# Tuning a minibinder against an Acidianus DUF4898 protein

The starting design is a 94-residue minibinder that rests two helices against a DUF4898 domain-containing protein from Acidianus. All structures and changes in binding described here are computed, and none has been checked by experiment.

Target sequence, possibly one domain of the protein: MVYAVVTLIENCGKIKKVPPSLITNYEKFLNFFLPKNLQSLTVILPYEMMDESEKIREAVMKARPSCVVKILVDKDSKEIVFCL

Starting binder: NKLSKSNRKYLYNLLDDLEGMTTYKEIDLEHNLIKFILSENSDSPKVKKIAEKILAEAKIELDSLKNKPKISKKDREKLRIFYRKAIDIFIAAQ

Here is the predicted structure of the unmutated complex.
């Protein structure tokens, strides 16, 4: 378990865990899912998805250009974790 | 396209999560997640339209609660009924 990941989750206001197979299009999902006024987002990826971090960062920035994005990887997670 | 057994369970677990949600913002996130999943994974245009109509009715009810500092259990249960109905119709068509 990544110590920093647990600490971030505990300090997060809202946590949503989503199986990656349910997200058929990240840009479409993020536009749909994220609040319009979102200022900060942490995305915690399963290890298998670490190579997708830049694609996901770009999708968040396109969906919410003013949002500060942090991408982390958690080797124990099977779901993508969104900390809003 | 057919959802896996685990993803079908995940979808129903979203209904259980509503029990702990007391703010419009939390429930609105849940609403949008359910709507995305049902919209993007439906192979049937007819089923998709029916589910979208139910979710639109749920959204009207949810938006009527927008200014409440704490959304009651009764209001959440009313919303849960809409989401359960939409999910059931979607799953039956899988």
């Amino acid at each position: 378990m990544v110590y920093a990941v647990v600490t971030l989750i505990e300090n997060c206001g809202k946590i949503k865990k989503v199986p990656p197979s349910l997200i058929t299009n990240y840009e479409k999902f993020l536009n749909f899912f994220l609040p319009k006024n979102l200022q900060s987002l942490t995305v915690i990826l399963p290890y298998e998805m670490m190579d997708e971090s830049e694609k996901i960062r770009e999708a968040v920035m396109k969906a919410r250009p003013s949002c500060v994005v942090k991408i982390l990887v958690d080797k124990d997670s099977k779901e993508i974790v969104f900390c809003l | 396209n057919k959802l896996s057994k685990s993803n079908r369970k995940y979808l129903y677990n979203l209904l259980d999560d509503l029990e702990g949600m007391t703010t419009y913002k939390e429930i609105d996130l849940e609403h949008n997640l359910i709507k995305f999943i049902l919209s993007e994974n439906s192979d049937s245009p007819k089923v998709k339209k029916i589910a979208e109509k139910i979710l639109a009715e749920a959204k009207i009810e949810l938006d009527s609660l927008k200014n409440k500092p704490k959304i009651s259990k009764k209001d959440r249960e009313k919303l849960r009924i809409f989401y359960r109905k939409a999910i059931d119709i979607f799953i039956a068509a899988q």

On the binder's first helix, N7 and Y10 meet the target between K17 and L22. The second helix lays L29, N32, L33, K35 and F36 across a patch built around the target's F29, F32 and F33. On either side, binder E30 and E40 form salt bridges with target K16 and K28.

## 1. E26D

Binder E26, on the second helix, rests against target K14. Shortening it to aspartate is predicted to be advantageous, and this mutant becomes the current lead. D26 forms a salt bridge with that lysine, which probably outweighs the loss of binder E40's hydrogen bond to target T24.

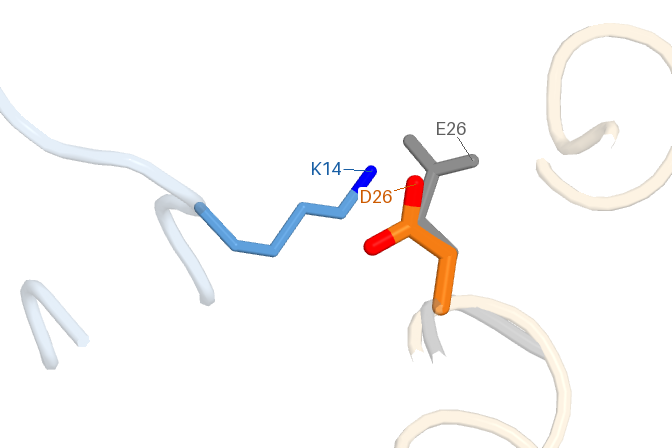
E26D beside target K14, with the old side chain gray, the new one orange and target residues blue. These views use one predicted model apiece and draw its polar contacts as dashes; the discussion ignores those that don't recur across predictions.

## 2. L29I, F36Y and E40R

In the current lead, L29 touches target K16, F33 and L84, F36 covers target K28, F29 and F32, and E40 pairs with that same K28. Predicted affinity falls with these substitutions.

Y36 keeps its neighbors and I29 stays near target F33, but R40 turns to the backbone of target L22. Losing the salt bridge is a plausible cost, though no substitution is isolated.

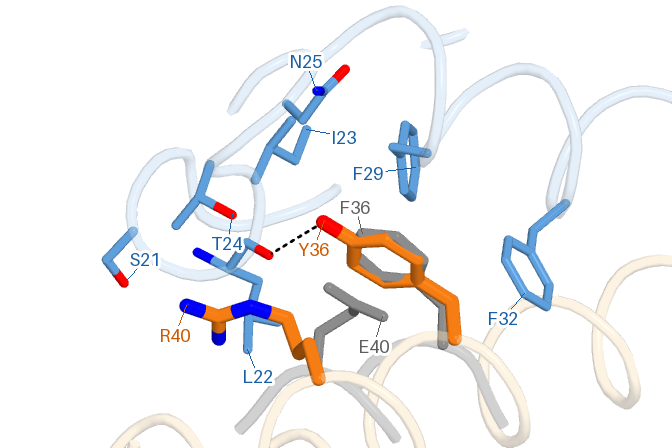
F36Y and E40R near target L22, T24, F29 and F32.

## 3. M21N and K35S

The binder's loop residue M21 grazes target K14 and K16, while K35 lies against target F32. Predicted affinity rises, and both substitutions join the current lead.

N21 hydrogen-bonds to target K14, whose salt bridge with binder D26 disappears, and S35 still touches target F32. Binder D17 now pairs with target K16, and E40 regains its bond to target T24. This polar network may explain the gain, but neither substitution can be credited alone.

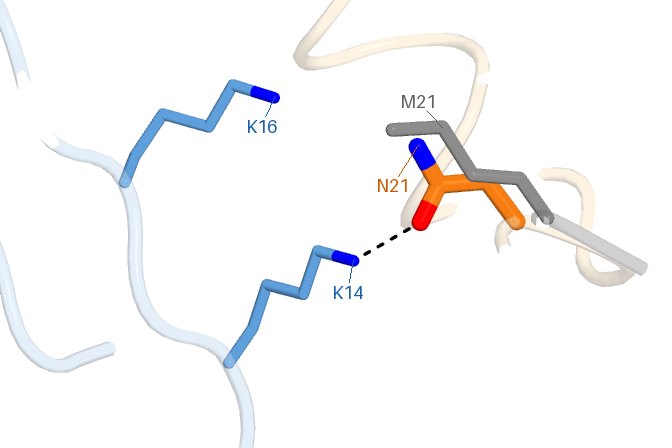
M21N with target K14 and K16.

## 4. G20K, E30D and N41F

Binder G20, on the first helix, has no lasting target contact, E30 pairs with target K16, and N41 brushes target L22. The combination is predicted to be severely damaging. No reliable bound arrangement emerges, so contacts cannot identify the cause.

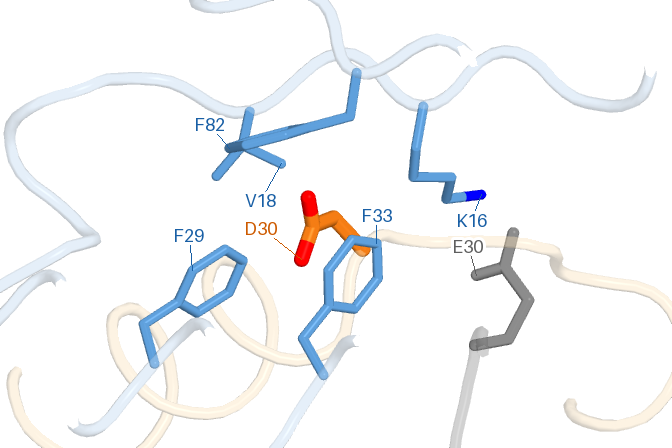
E30D, laid onto the earlier design's pose, near target K16, V18, F29 and F33.

## 5. N32R, L33H and F36H

Midway along the binder's second helix, N32 touches target F32, L33 nestles among target K16, V18, F29 and F33, and F36 covers target K28, F29 and F32. Predicted affinity falls steeply, and the binder cannot be placed with confidence. More polar side chains probably suit this oily patch poorly.

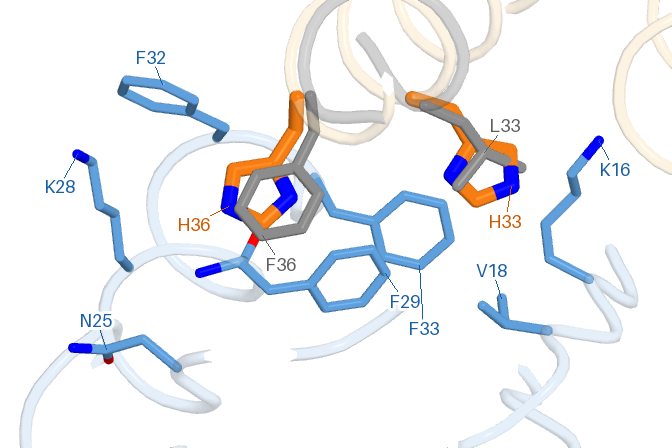
F36H and L33H among target V18, K28, F29, F32 and F33.

## 6. N32M and F36S

Binder N32 and F36 share target F32, with F36 also reaching target K28 and F29. The pair is predicted to be tolerated, with little change, and the current lead stays.

M32 moves to target F33, while S36 still touches target F29 and F32. Either the ring at 36 is dispensable or methionine compensates for its loss.

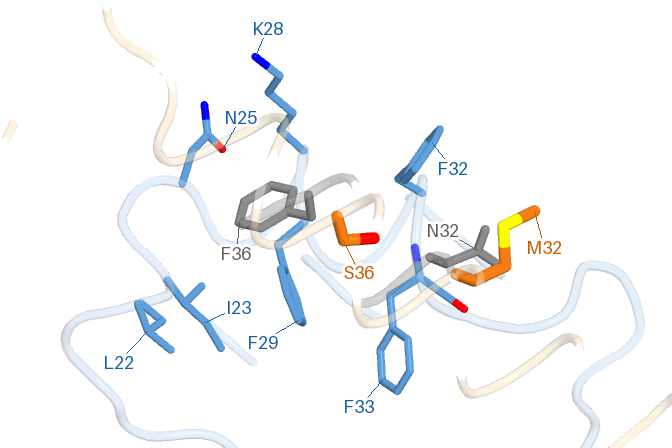
F36S and N32M near target K28, F29, F32 and F33.

## 7. N32T

Here only binder N32, the neighbor of target F32, changes. The result is a large fall in predicted affinity.

T32 touches target F32 and F33, but binder L29 loses target P35 and L84, and binder L33 loses target F29. Threonine branches close to the backbone, which may disturb how the helix seats its leucines.

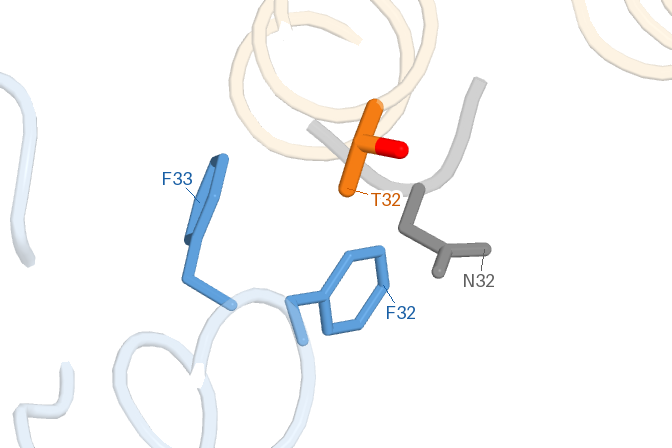
N32T beside target F32 and F33.

## 8. N7D and E30L

Binder N7 hydrogen-bonds to target S21 and touches target L22, while E30 pairs with target K16. This mutant is predicted to be highly damaging.

D7 preserves the asparagine's contacts, but L30 scarcely reaches the lysine, and binder L33 loses touch with it too. The missing salt bridge is the likelier cause, although the new charge at 7 could contribute.

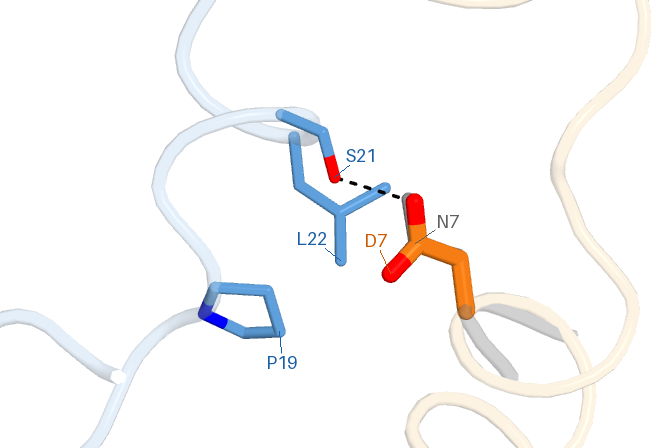
N7D with target P19, S21 and L22.

## 9. L33I and I37N

Binder L33 sits among target K16, V18, F29 and F33, and I37, a turn along, leans on target L22. Predicted affinity falls sharply.

The binder shifts: I33 retains only target F29, N37 has no stable partner, and binder D17 and N21 lose their polar links. Weakened hydrophobic packing probably lets the helix slip.

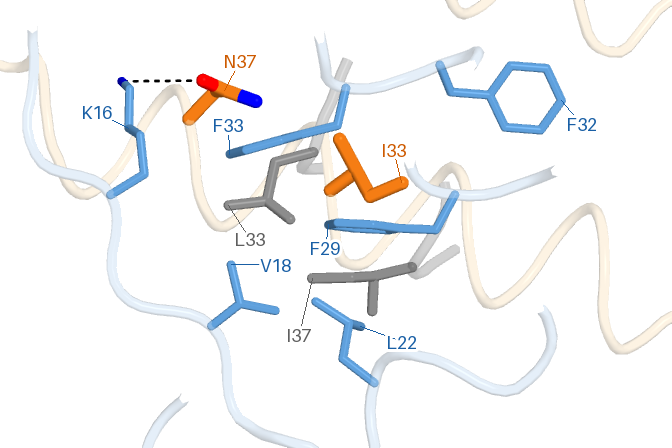
L33I and I37N near target V18, L22, F29 and F33.

## 10. N7Q and Y10F

On the binder's first helix, N7 bonds to target S21, while Y10 bonds to the backbone of target K17 and lies along target K17, V18, P19 and L22. These substitutions are predicted to be damaging.

Q7 keeps the same partners. F10, lacking a hydroxyl, loses both the bond and the packing with target K17, which probably accounts for the decline.

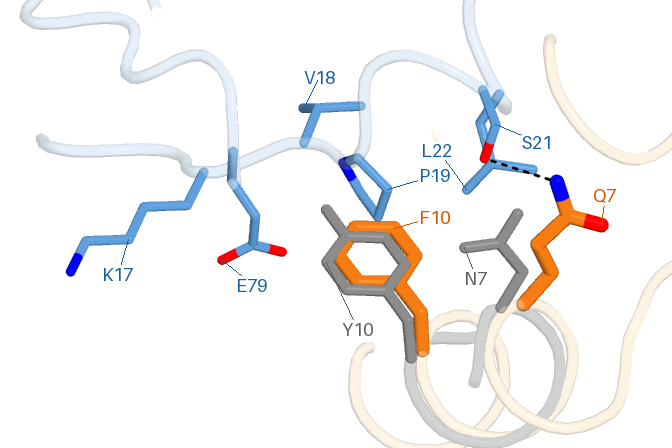
Y10F and N7Q beside target K17, V18, P19, S21 and L22.

## 11. E30D

Binder E30, a salt-bridge partner of target K16, is shortened by one carbon. Predicted affinity holds about level, and the current lead keeps its glutamate. D30 makes the same bridge, suggesting that charge matters more than length here.

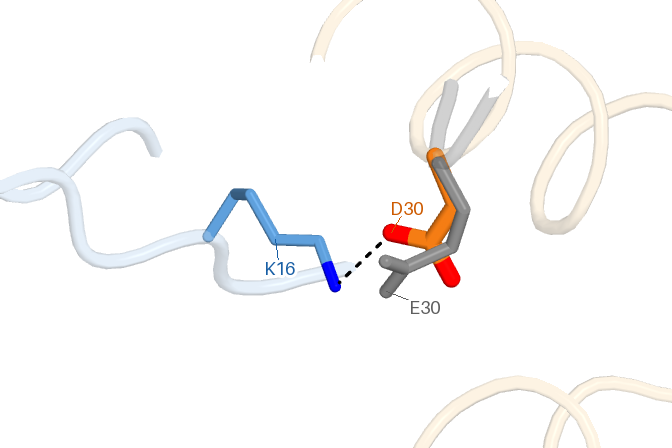
E30D with target K16.

## 12. L33I

This mutant changes only the branching of binder L33, which contacts target K16, V18, F29 and F33. The swap is predicted to be very damaging.

I33 loses target V18 and F29, and a restored bridge from binder D26 to target K14 does not rescue it. Both isomers are hydrophobic, so shape is the likely issue.

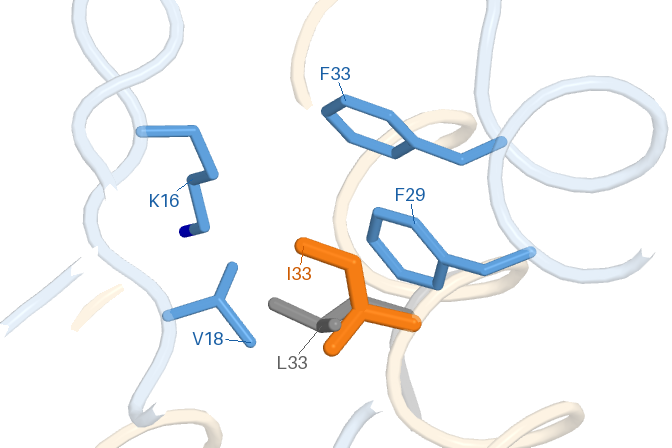
L33I among target K16, V18, F29 and F33.

## 13. L29Q, E30A and S35G

Binder L29 rests on target F33, P35 and L84, E30 pairs with target K16, and S35 touches target F32. Predicted affinity falls a long way.

Q29 only skims the surface, A30 and G35 make no lasting contact, and binder D17 also loses its bridge to target K16. Lost packing, lost charge pairing and a more flexible helix could all contribute.

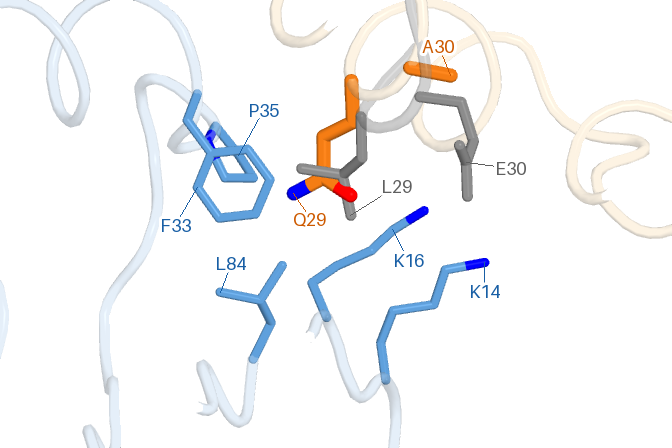
L29Q and E30A near target K16, F33, P35 and L84.

## 14. N32Q and S35E

Binder N32 and S35 both border target F32. Lengthening them, with a new charge at 35, is predicted to be strongly damaging.

Both still touch that ring, but binder L29 loses target P35 and L84, and binder L33 loses target F29. The same losses accompany N32T, again suggesting poorly seated leucines.

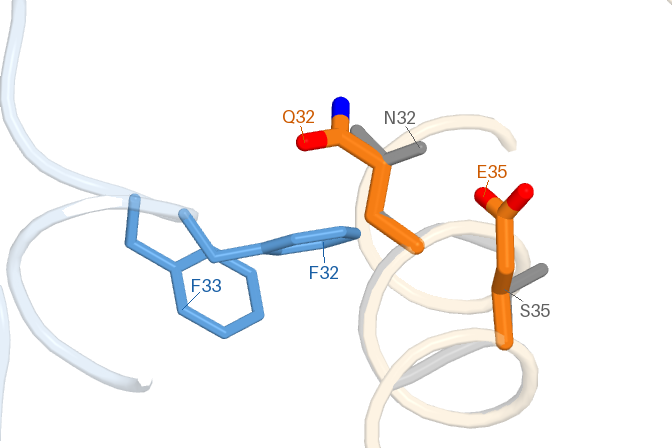
N32Q and S35E by target F32 and F33, with the old binder laid onto the new pose.

## 15. D26Q and N32Y

Binder D26 lies against target K14, and N32 against target F32. With both replaced, predicted affinity falls heavily and no dependable pose is found. Tyrosine may crowd the target's rings, or the lost charge may matter, but there are no contacts to settle it.

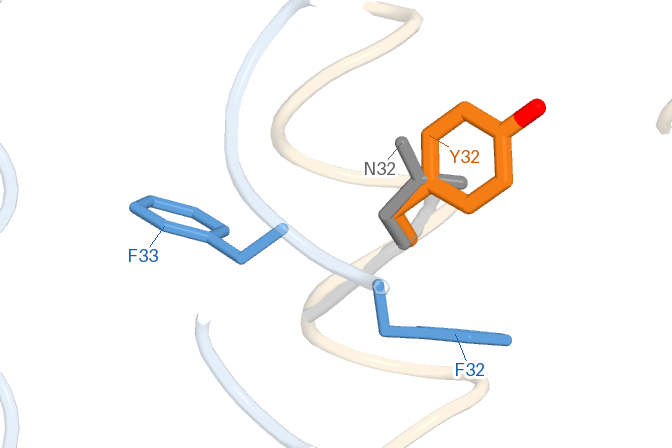
N32Y next to target F32 and F33.

## 16. D26F, L33I and F36D

Binder D26 touches target K14, while L33 and F36 together cover the target's phenylalanine patch. The mutant is predicted to be severely damaging, and its placement is uncertain. L33I is costly even alone, and an aspartate facing aromatic rings may add to the penalty.

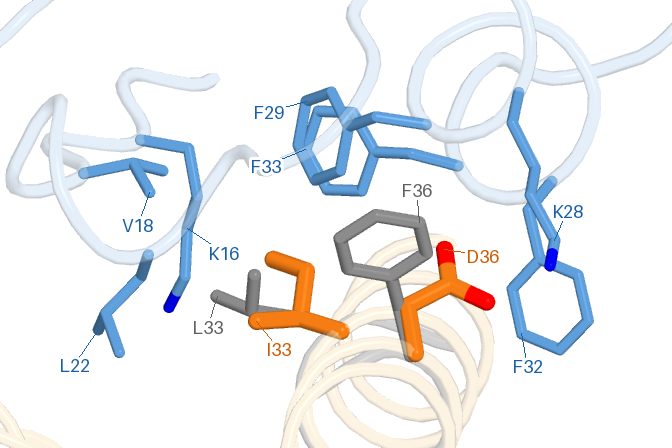
F36D and L33I, laid onto the earlier design's pose, near target V18, K28, F29, F32 and F33.

## 17. T22E, S39L and N41F

Neither T22 in the binder's loop nor S39 on its second helix has a steady partner, and N41 just brushes target L22. The set is predicted to be advantageous and enters the current lead.

L39 reaches target F32, F41 settles against target L22 and T24, and E22 stays out of contact. A wider hydrophobic footprint is the likely reason, although the substitutions are not separated. With N41F accommodated here and E30D tolerated alone, suspicion for mutant 4 falls on G20K or on the combination.

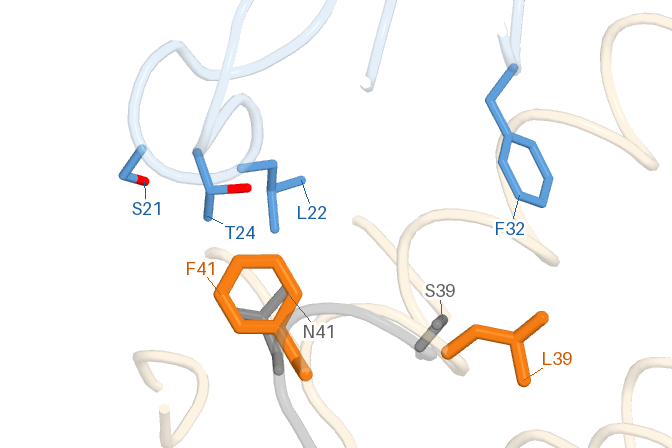
N41F and S39L with target S21, L22, T24 and F32.

## The final design

Mutant 17 is the best overall, carrying M21N, T22E, E26D, K35S, S39L and N41F. Its predicted binding is far better than the starting design's, and its interface is modelled with confidence.

Final binder: NKLSKSNRKYLYNLLDDLEGNETYKDIDLEHNLISFILLEFSDSPKVKKIAEKILAEAKIELDSLKNKPKISKKDREKLRIFYRKAIDIFIAAQ

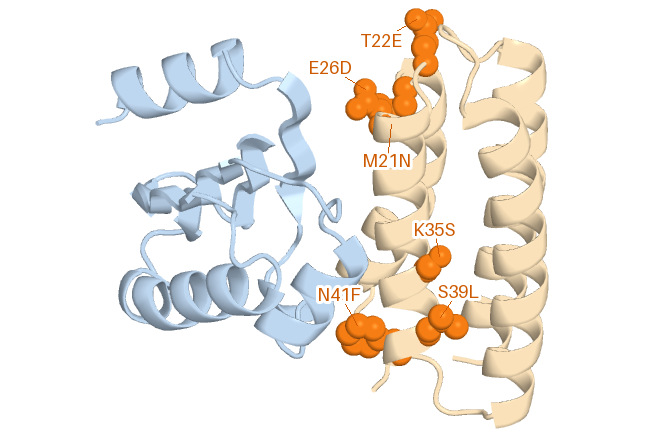
The final complex, with the target pale blue, the binder pale orange and side chains that differ from the start as orange spheres.

## What this target wants

The predictions favor a helix with closely fitted hydrophobic side chains: leucine at binder position 33 against target V18, F29 and F33, and leucine at 29 beside target P35 and L84. Binder I37, L39 and F41 appear to extend that surface toward target L22, T24 and F32. Position 36 is less clear, since serine is tolerated there alongside N32M.

Around this core, they favor polar partners for the target's lysines: an acid of either length at binder position 30 for target K16, D26 and N21 near target K14, and probably E40 for target K28. Binder Y10 seems to be worth keeping for its hydrogen bond to the target backbone.

The clearest things to avoid are isoleucine at binder position 33 and threonine at 32, each predicted to be very damaging alone. Combined mutants also argue against polar residues at 29, 33 or 37, against removing the acid at 30, and against most tested replacements for N32.